Client: The target is the fructose-1-phosphate phosphatase YqaB from Planctomycetota, or possibly one domain of it. The site is mostly helical, bordered by strand and loop residues.

The target sequence is: MEFEGYIFDLDGTLADTMPAHYLSWRKITQKHGLEFSEDRFYSLGGVPTERIFNILAEEQGKTLNAAECAHEKENAFVDLISEVGPIEPVLEVVRLNHGKVPMAVATGAMRWVMERILDQLEIADYFQAFVCSEDTKRHKPFPDVFLEAATRLGVAPEKCCVYEDAQLGIEAGQAAGMHVIDVREFHTPRRITAGA

The starting 88-residue minibinder is: QREQLREVLDFLKSLGDDPGEDDNADDVDDVENDADMKRLYISLAKRLSRQLKKLKGSDEAVYEQLRPYLQMVIQMYAAFKYAVAQAQ

The predicted pose of the binder on its target:
Amino acid sequence: MEFEGYIFDLDGTLADTMPAHYLSWRKITQKHGLEFSEDRFYSLGGVPTERIFNILAEEQGKTLNAAECAHEKENAFVDLISEVGPIEPVLEVVRLNHGKVPMAVATGAMRWVMERILDQLEIADYFQAFVCSEDTKRHKPFPDVFLEAATRLGVAPEKCCVYEDAQLGIEAGQAAGMHVIDVREFHTPRRITAGA
Amino acid sequence: QREQLREVLDFLKSLGDDPGEDDNADDVDDVENDADMKRLYISLAKRLSRQLKKLKGSDEAVYEQLRPYLQMVIQMYAAFKYAVAQAQ
């Protein structure tokens, strides 16, 4: 069996960024009086940062500027970016297929954040397409980000293989009619909160 | 395919790799069903990844020798998972 295209999520799939992201979320949500557990953070994997602030504000009866909060949170993440490395088993899939099968990144992240991560890992040149939160109207668990990636690669969805680490992203890949590999089977990110 | 997985297991043994508590499947001949095969692929991928992380920057010759095994195991797992899905 051969796939004609590979599509990779970024955070928690290509990049071991989840601990740094949660530290950044904790810093900014605490600043704004928002509760945001590490379990909740993982459950919302794949949802764009601004939308998560809107969800939290609505749930907790807070008024905030979600776009400004999202910017604060992503700047806090970038302050930690030098500590980010790749997820080795996923990077080896990328290396194996480089020059043989077209590959794309499909992420709920904003483009400028994705670019900082790809620069830190020095992996951007492996990929032929980059689909970010700005590129589609609907986000994970809707299939839009993966369908757009497949379109940019020129590959039929049923011939694509998606690598994902979040439940919402796995659902999005399945809804796109793609084969999905759950990276959580190979990699467990370090938790910040010790089960408290 | 089983011969390739035996080669990976033998190489890991030669490095002194400890399969750990969560990695139960360490003999290809004990694989009887799809669940056993899945556990073997996942175990090998985790063990190879751990060894690559240890060797990077310290023993480049062994690091480069080991990388193709991880590539192979991940690709075999992807093919296995696809085949299981198609049978359903």

Consultant: Every structure and change in binding here is computed, not measured. The binder docks through helices 2 and 3. The target offers nonpolar Pro89, Val93, Leu96 and Phe186, acidic Glu88, Glu92 and Glu185, and a patch formed by Met1, Phe3, His179 and Ile181. Each mutant is compared with the reference, the best design so far.

Client: Is Gln71Asn + Gln75Met + Tyr82Arg an upgrade over the start?

Consultant: No, it's a predicted downgrade. In the reference, Gln71 hydrogen-bonds to target Glu92, Gln75 rests on target Leu96, and Tyr82 covers target Met1, Phe3 and His179. The mutant has no reliable docking. A shorter amide or a lost aromatic ring could matter, but the three effects can't be separated.

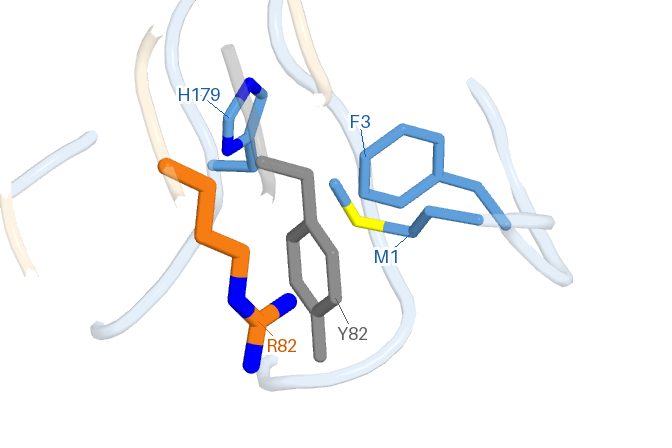
Tyr82Arg is shown with the old side chain gray, the new one orange, and target Met1, Phe3 and His179 blue. Dashes in these pictures mark polar contacts in a single prediction; the discussion ignores those that don't recur across predictions.

Client: After Tyr63Gln + Arg67Met + Ile74Asn, does it bind more or less avidly?

Consultant: Less avidly, by prediction. Tyr63 only grazes the target, but Arg67 forms a salt bridge with target Glu92, and Ile74 sits against target Pro89, Val93 and Phe186. The mutant's placement is uncertain. Removing a charge pair and putting a polar amide on a nonpolar patch are both plausible costs.

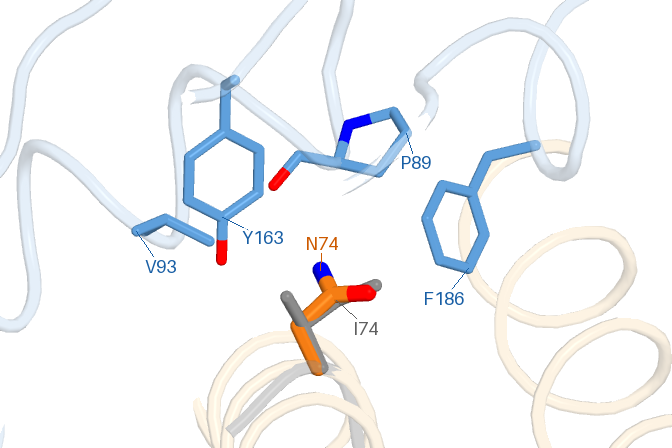
Ile74Asn is overlaid on the reference pose beside target Pro89, Val93, Tyr163 and Phe186.

Client: Would Lys46Asn hurt the binder's grip?

Consultant: Yes, it is expected to weaken binding greatly. Lys46, on helix 2, lies against target Phe186, and with asparagine no dependable pose emerges. Lysine's long hydrocarbon stem can pack on an aromatic ring, which short, polar asparagine probably can't match.

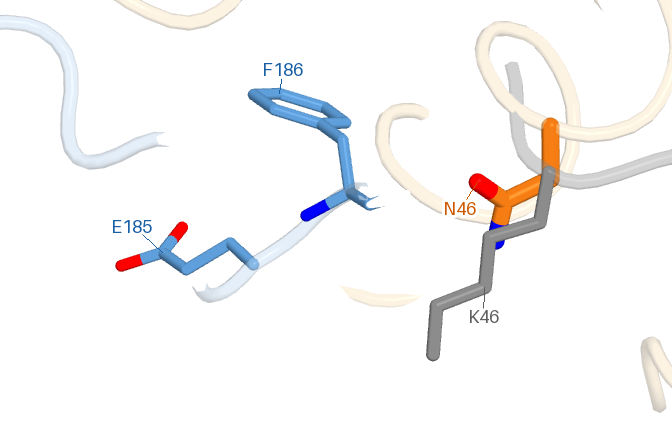
Lys46Asn is shown near target Glu185 and Phe186.

Client: Is Lys81Tyr an upgrade for binding?

Consultant: No, it's modelled as a downgrade. Lys81, on helix 3, touches target His179 and Ile181 and hydrogen-bonds to the backbone of target Val180. A rigid ring may be unable to follow that flexible chain's path, though the mutant's pose is too uncertain to tell.

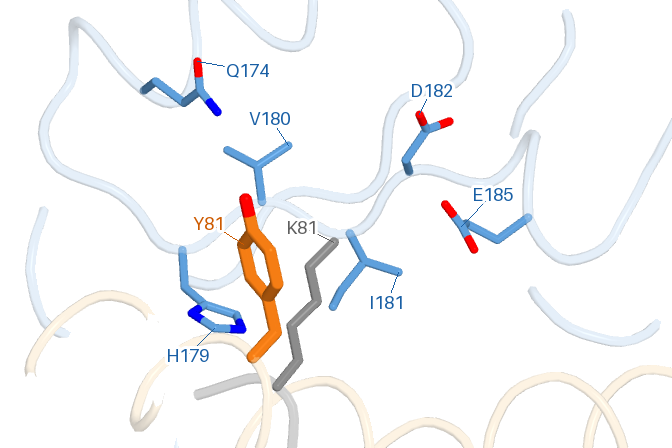
Lys81Tyr is shown with target residues including His179, Val180 and Ile181.

Client: With Gln71Tyr, is binding more or less avid?

Consultant: Less avid, the prediction says, and without a settled pose. Besides its hydrogen bond, Gln71 packs against target Glu92 and Leu96. Tyrosine can donate a hydrogen bond too, so its bulk or geometry is the likelier problem.

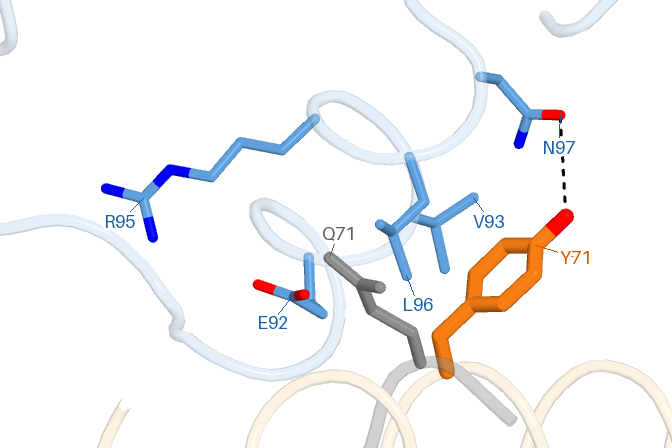
Gln71Tyr is shown with target residues including Glu92 and Leu96.

Client: Would Ile42Tyr + Gln75Tyr + Tyr82Leu hurt the grip?

Consultant: Yes, predicted binding falls sharply, so the start remains the reference. Large rings replace Ile42, which touches target Glu185, and Gln75, beside target Leu96, while the ring covering target Phe3 disappears. The mutant can't be placed reliably, and no single mutation can take the blame.

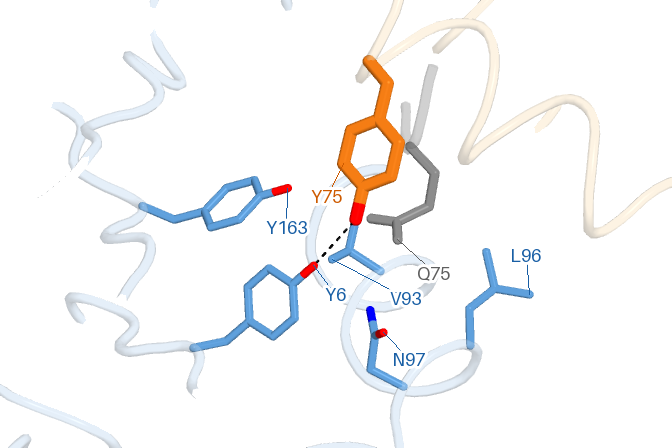
Gln75Tyr is shown with target residues including Val93, Leu96 and Tyr163.

Client: Is Ile74Met an upgrade over the reference?

Consultant: Yes, it's a large predicted upgrade, and it becomes the reference. Met74, on helix 3, meets the same target residues as isoleucine: Pro89, Val93 and Phe186. Its longer, unbranched, flexible chain probably fits that nonpolar patch better. Elsewhere, binder Lys53 comes to rest on target Glu88, while binder Lys56 loses its salt bridge to that residue.

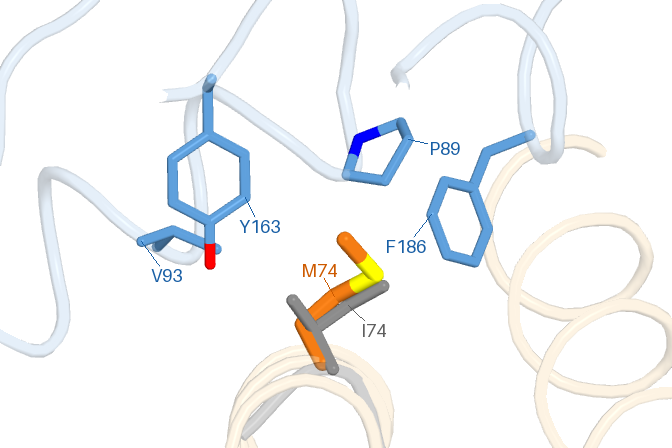
Ile74Met is shown beside target Pro89, Val93, Tyr163 and Phe186.

Client: After Gln75Leu, does it bind more or less avidly?

Consultant: Far less avidly, as computed. The binder shifts, and position 75 leaves target Leu96 for target Phe3 and Ile181. Binder Lys38 loses its salt bridge to target Glu185, binder Lys46 leaves target Phe186, and binder Lys56 nears the like charge of target Arg95. Binder Tyr63 gains a hydrogen bond to target Glu92, apparently too little to compensate. A nonpolar neighbour doesn't guarantee that a nonpolar replacement helps.

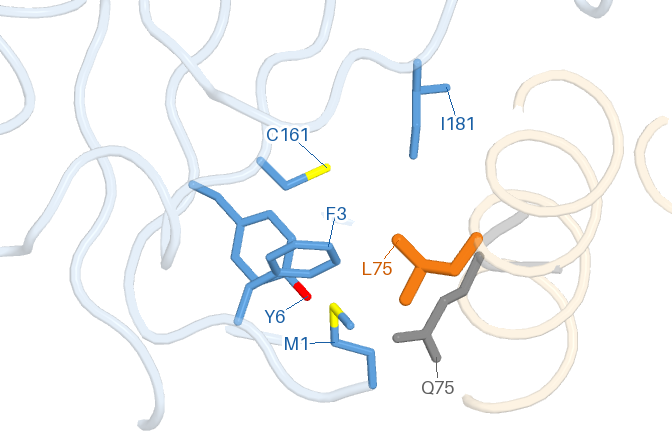
Gln75Leu is shown near target Phe3 and Ile181, with the old binder laid onto the new pose.

Client: Would Lys53Arg + Arg67Lys + Tyr77Leu hurt the grip?

Consultant: No, binding is expected to hold steady, and the reference stays. Arg53 adds a salt bridge to target Glu88, while Lys67 still touches target Glu92 but lacks arginine's bridge. Leu77 keeps contact with target Phe186 but loses tyrosine's hydrogen bond to target Glu185. The gains and losses may cancel.

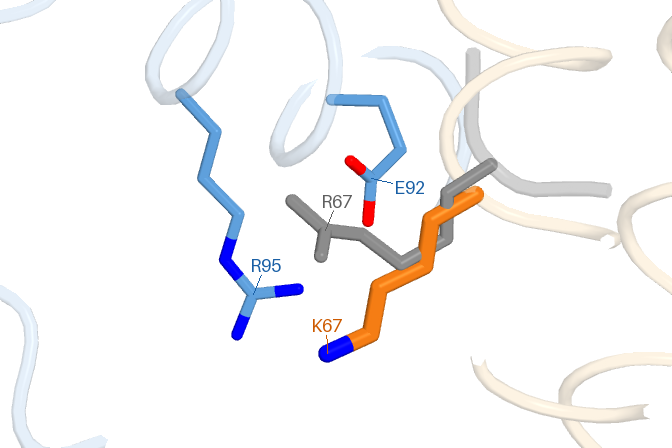
Arg67Lys is shown beside target Glu92 and Arg95.

Client: Is Ala45Ile + Met74Ile + Gln75Ile an upgrade?

Consultant: No, it's a steep predicted downgrade. Position 45 stays on target Phe186, but the binder moves: position 74 trades its patch for target Tyr163 and Ile181, and position 75 goes to target Phe3. Binder Lys38 loses its bridge to target Glu185. Undoing Met74 probably contributes, though it isn't isolated here.

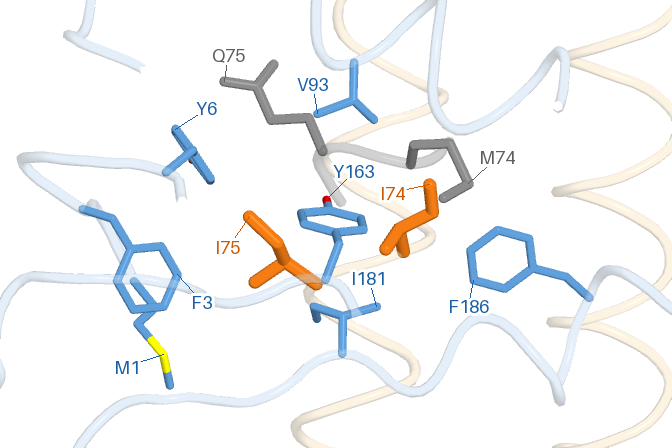
Met74Ile + Gln75Ile is shown with target residues including Phe3, Tyr163 and Ile181.

Client: After Leu15Ile, is binding more or less avid?

Consultant: More avid, by prediction, so Ile15 joins Met74 in the reference. Position 15 is on helix 1, and neither side chain keeps contact with the target. Binder Ser49 now reaches target Pro89, and binder Leu52 reaches target Glu88. Altered packing within the binder might be responsible, but the contacts don't show how.

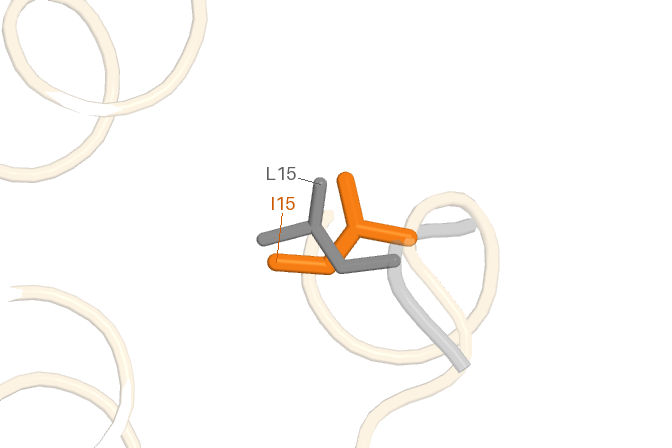
Leu15Ile is shown with no target residue close enough to draw.

Client: Would Arg67Pro hurt the grip?

Consultant: Yes, modelled binding weakens severely, with no trustworthy pose. Arg67 bridges to target Glu92, despite lying against positive target Arg95. Proline can't make that bridge and lacks the backbone hydrogen-bond donor a helix uses, so it may also distort helix 3.

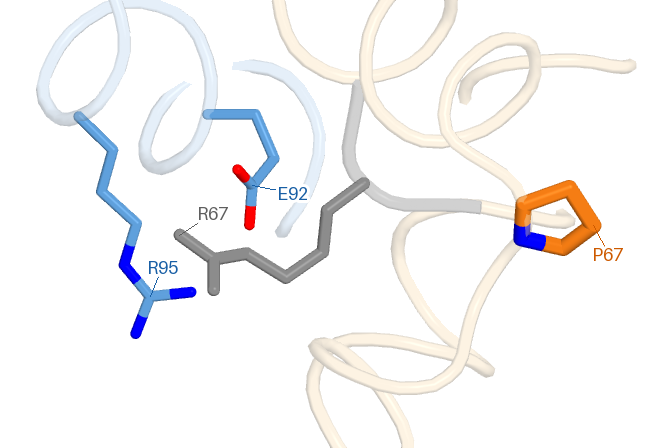
Arg67Pro is overlaid on the reference pose beside target Glu92 and Arg95.

Client: Is Asp26Ile + Lys38His + Ser49Thr an upgrade?

Consultant: Yes, it's a predicted upgrade, and all three carry forward. His38 hydrogen-bonds to target Glu185 in place of lysine's salt bridge. Thr49 keeps serine's contact with target Pro89, where its extra methyl may fit more snugly. Loop position 26 has no lasting target contact either way, and binder Ala45 leaves target Phe186. Which mutation helps is unresolved.

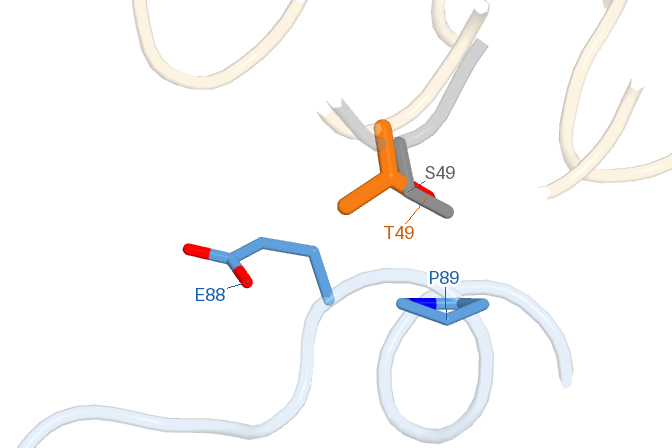
Ser49Thr is shown beside target Glu88 and Pro89.

Client: After Gln75Asp, does it bind more or less avidly?

Consultant: Much less avidly, as modelled. The pose shifts, and Asp75 leaves target Leu96 to touch target Phe3 and hydrogen-bond to target Tyr6. Binder Lys53 comes off target Glu88, and binder Leu70 off target Glu92. Since leucine also displaces the binder, charge alone is an unlikely explanation. Glutamine's combination of length and neutral polarity may be what fits.

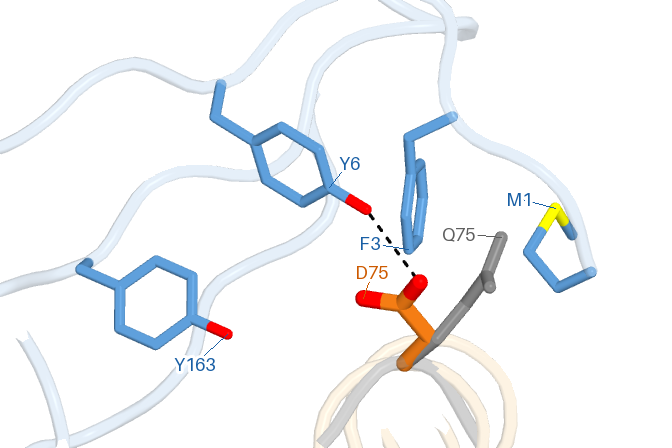
Gln75Asp is shown near target Phe3 and Tyr6, with the old binder laid onto the new pose.

Client: Would Tyr82Trp hurt the grip?

Consultant: No, predicted binding is about the same, and the reference keeps tyrosine. Trp82 covers the same target Met1, Phe3 and His179, and adds a backbone hydrogen bond to that histidine without evident benefit. Either aromatic side chain seems to serve.

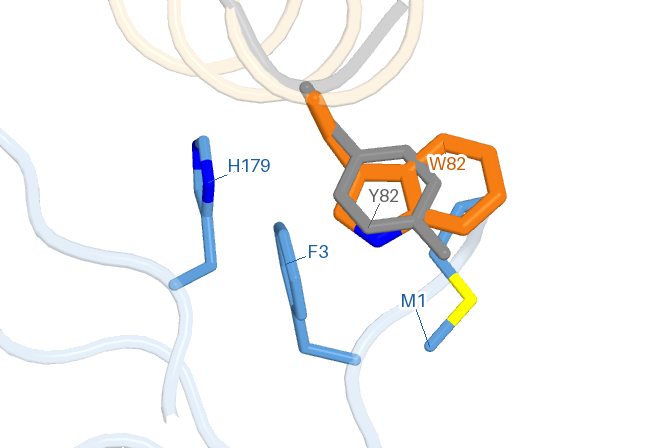
Tyr82Trp is shown beside target Met1, Phe3 and His179.

Client: Which design ranks best overall?

Consultant: The one carrying Leu15Ile + Asp26Ile + Lys38His + Ser49Thr + Ile74Met. It is predicted to bind far better than the start, with a confidently modelled interface.

Its sequence is: QREQLREVLDFLKSIGDDPGEDDNAIDVDDVENDADMHRLYISLAKRLTRQLKKLKGSDEAVYEQLRPYLQMVMQMYAAFKYAVAQAQ

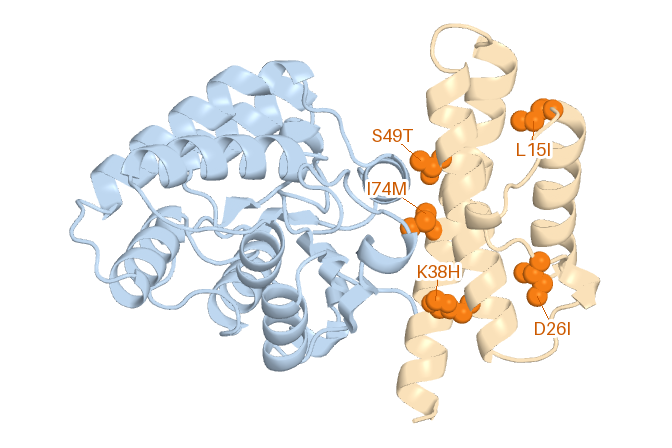
The final complex has the target pale blue, the binder pale orange, and side chains that differ from the start as orange spheres.

Client: What does this target want from a binder?

Consultant: The predictions favor a flexible nonpolar side chain at binder position 74, with methionine well ahead of isoleucine against target Pro89, Val93 and Phe186. Along the same helix, they favor Gln71 and Arg67 at target Glu92, Gln75 on target Leu96, Lys81 on target Ile181, and an aromatic ring at 82 over target Met1, Phe3 and His179.

On helix 2, they favor Lys46's long chain against target Phe186. His38 at target Glu185 and Thr49 on target Pro89 are supported only as a group with Ile26, while Ile15 appears to help indirectly.

They argue against proline at 67, tyrosine at 71 or 81, asparagine at 46, and leucine or aspartate at 75, where new local contacts come with a shifted binder and lost contacts elsewhere.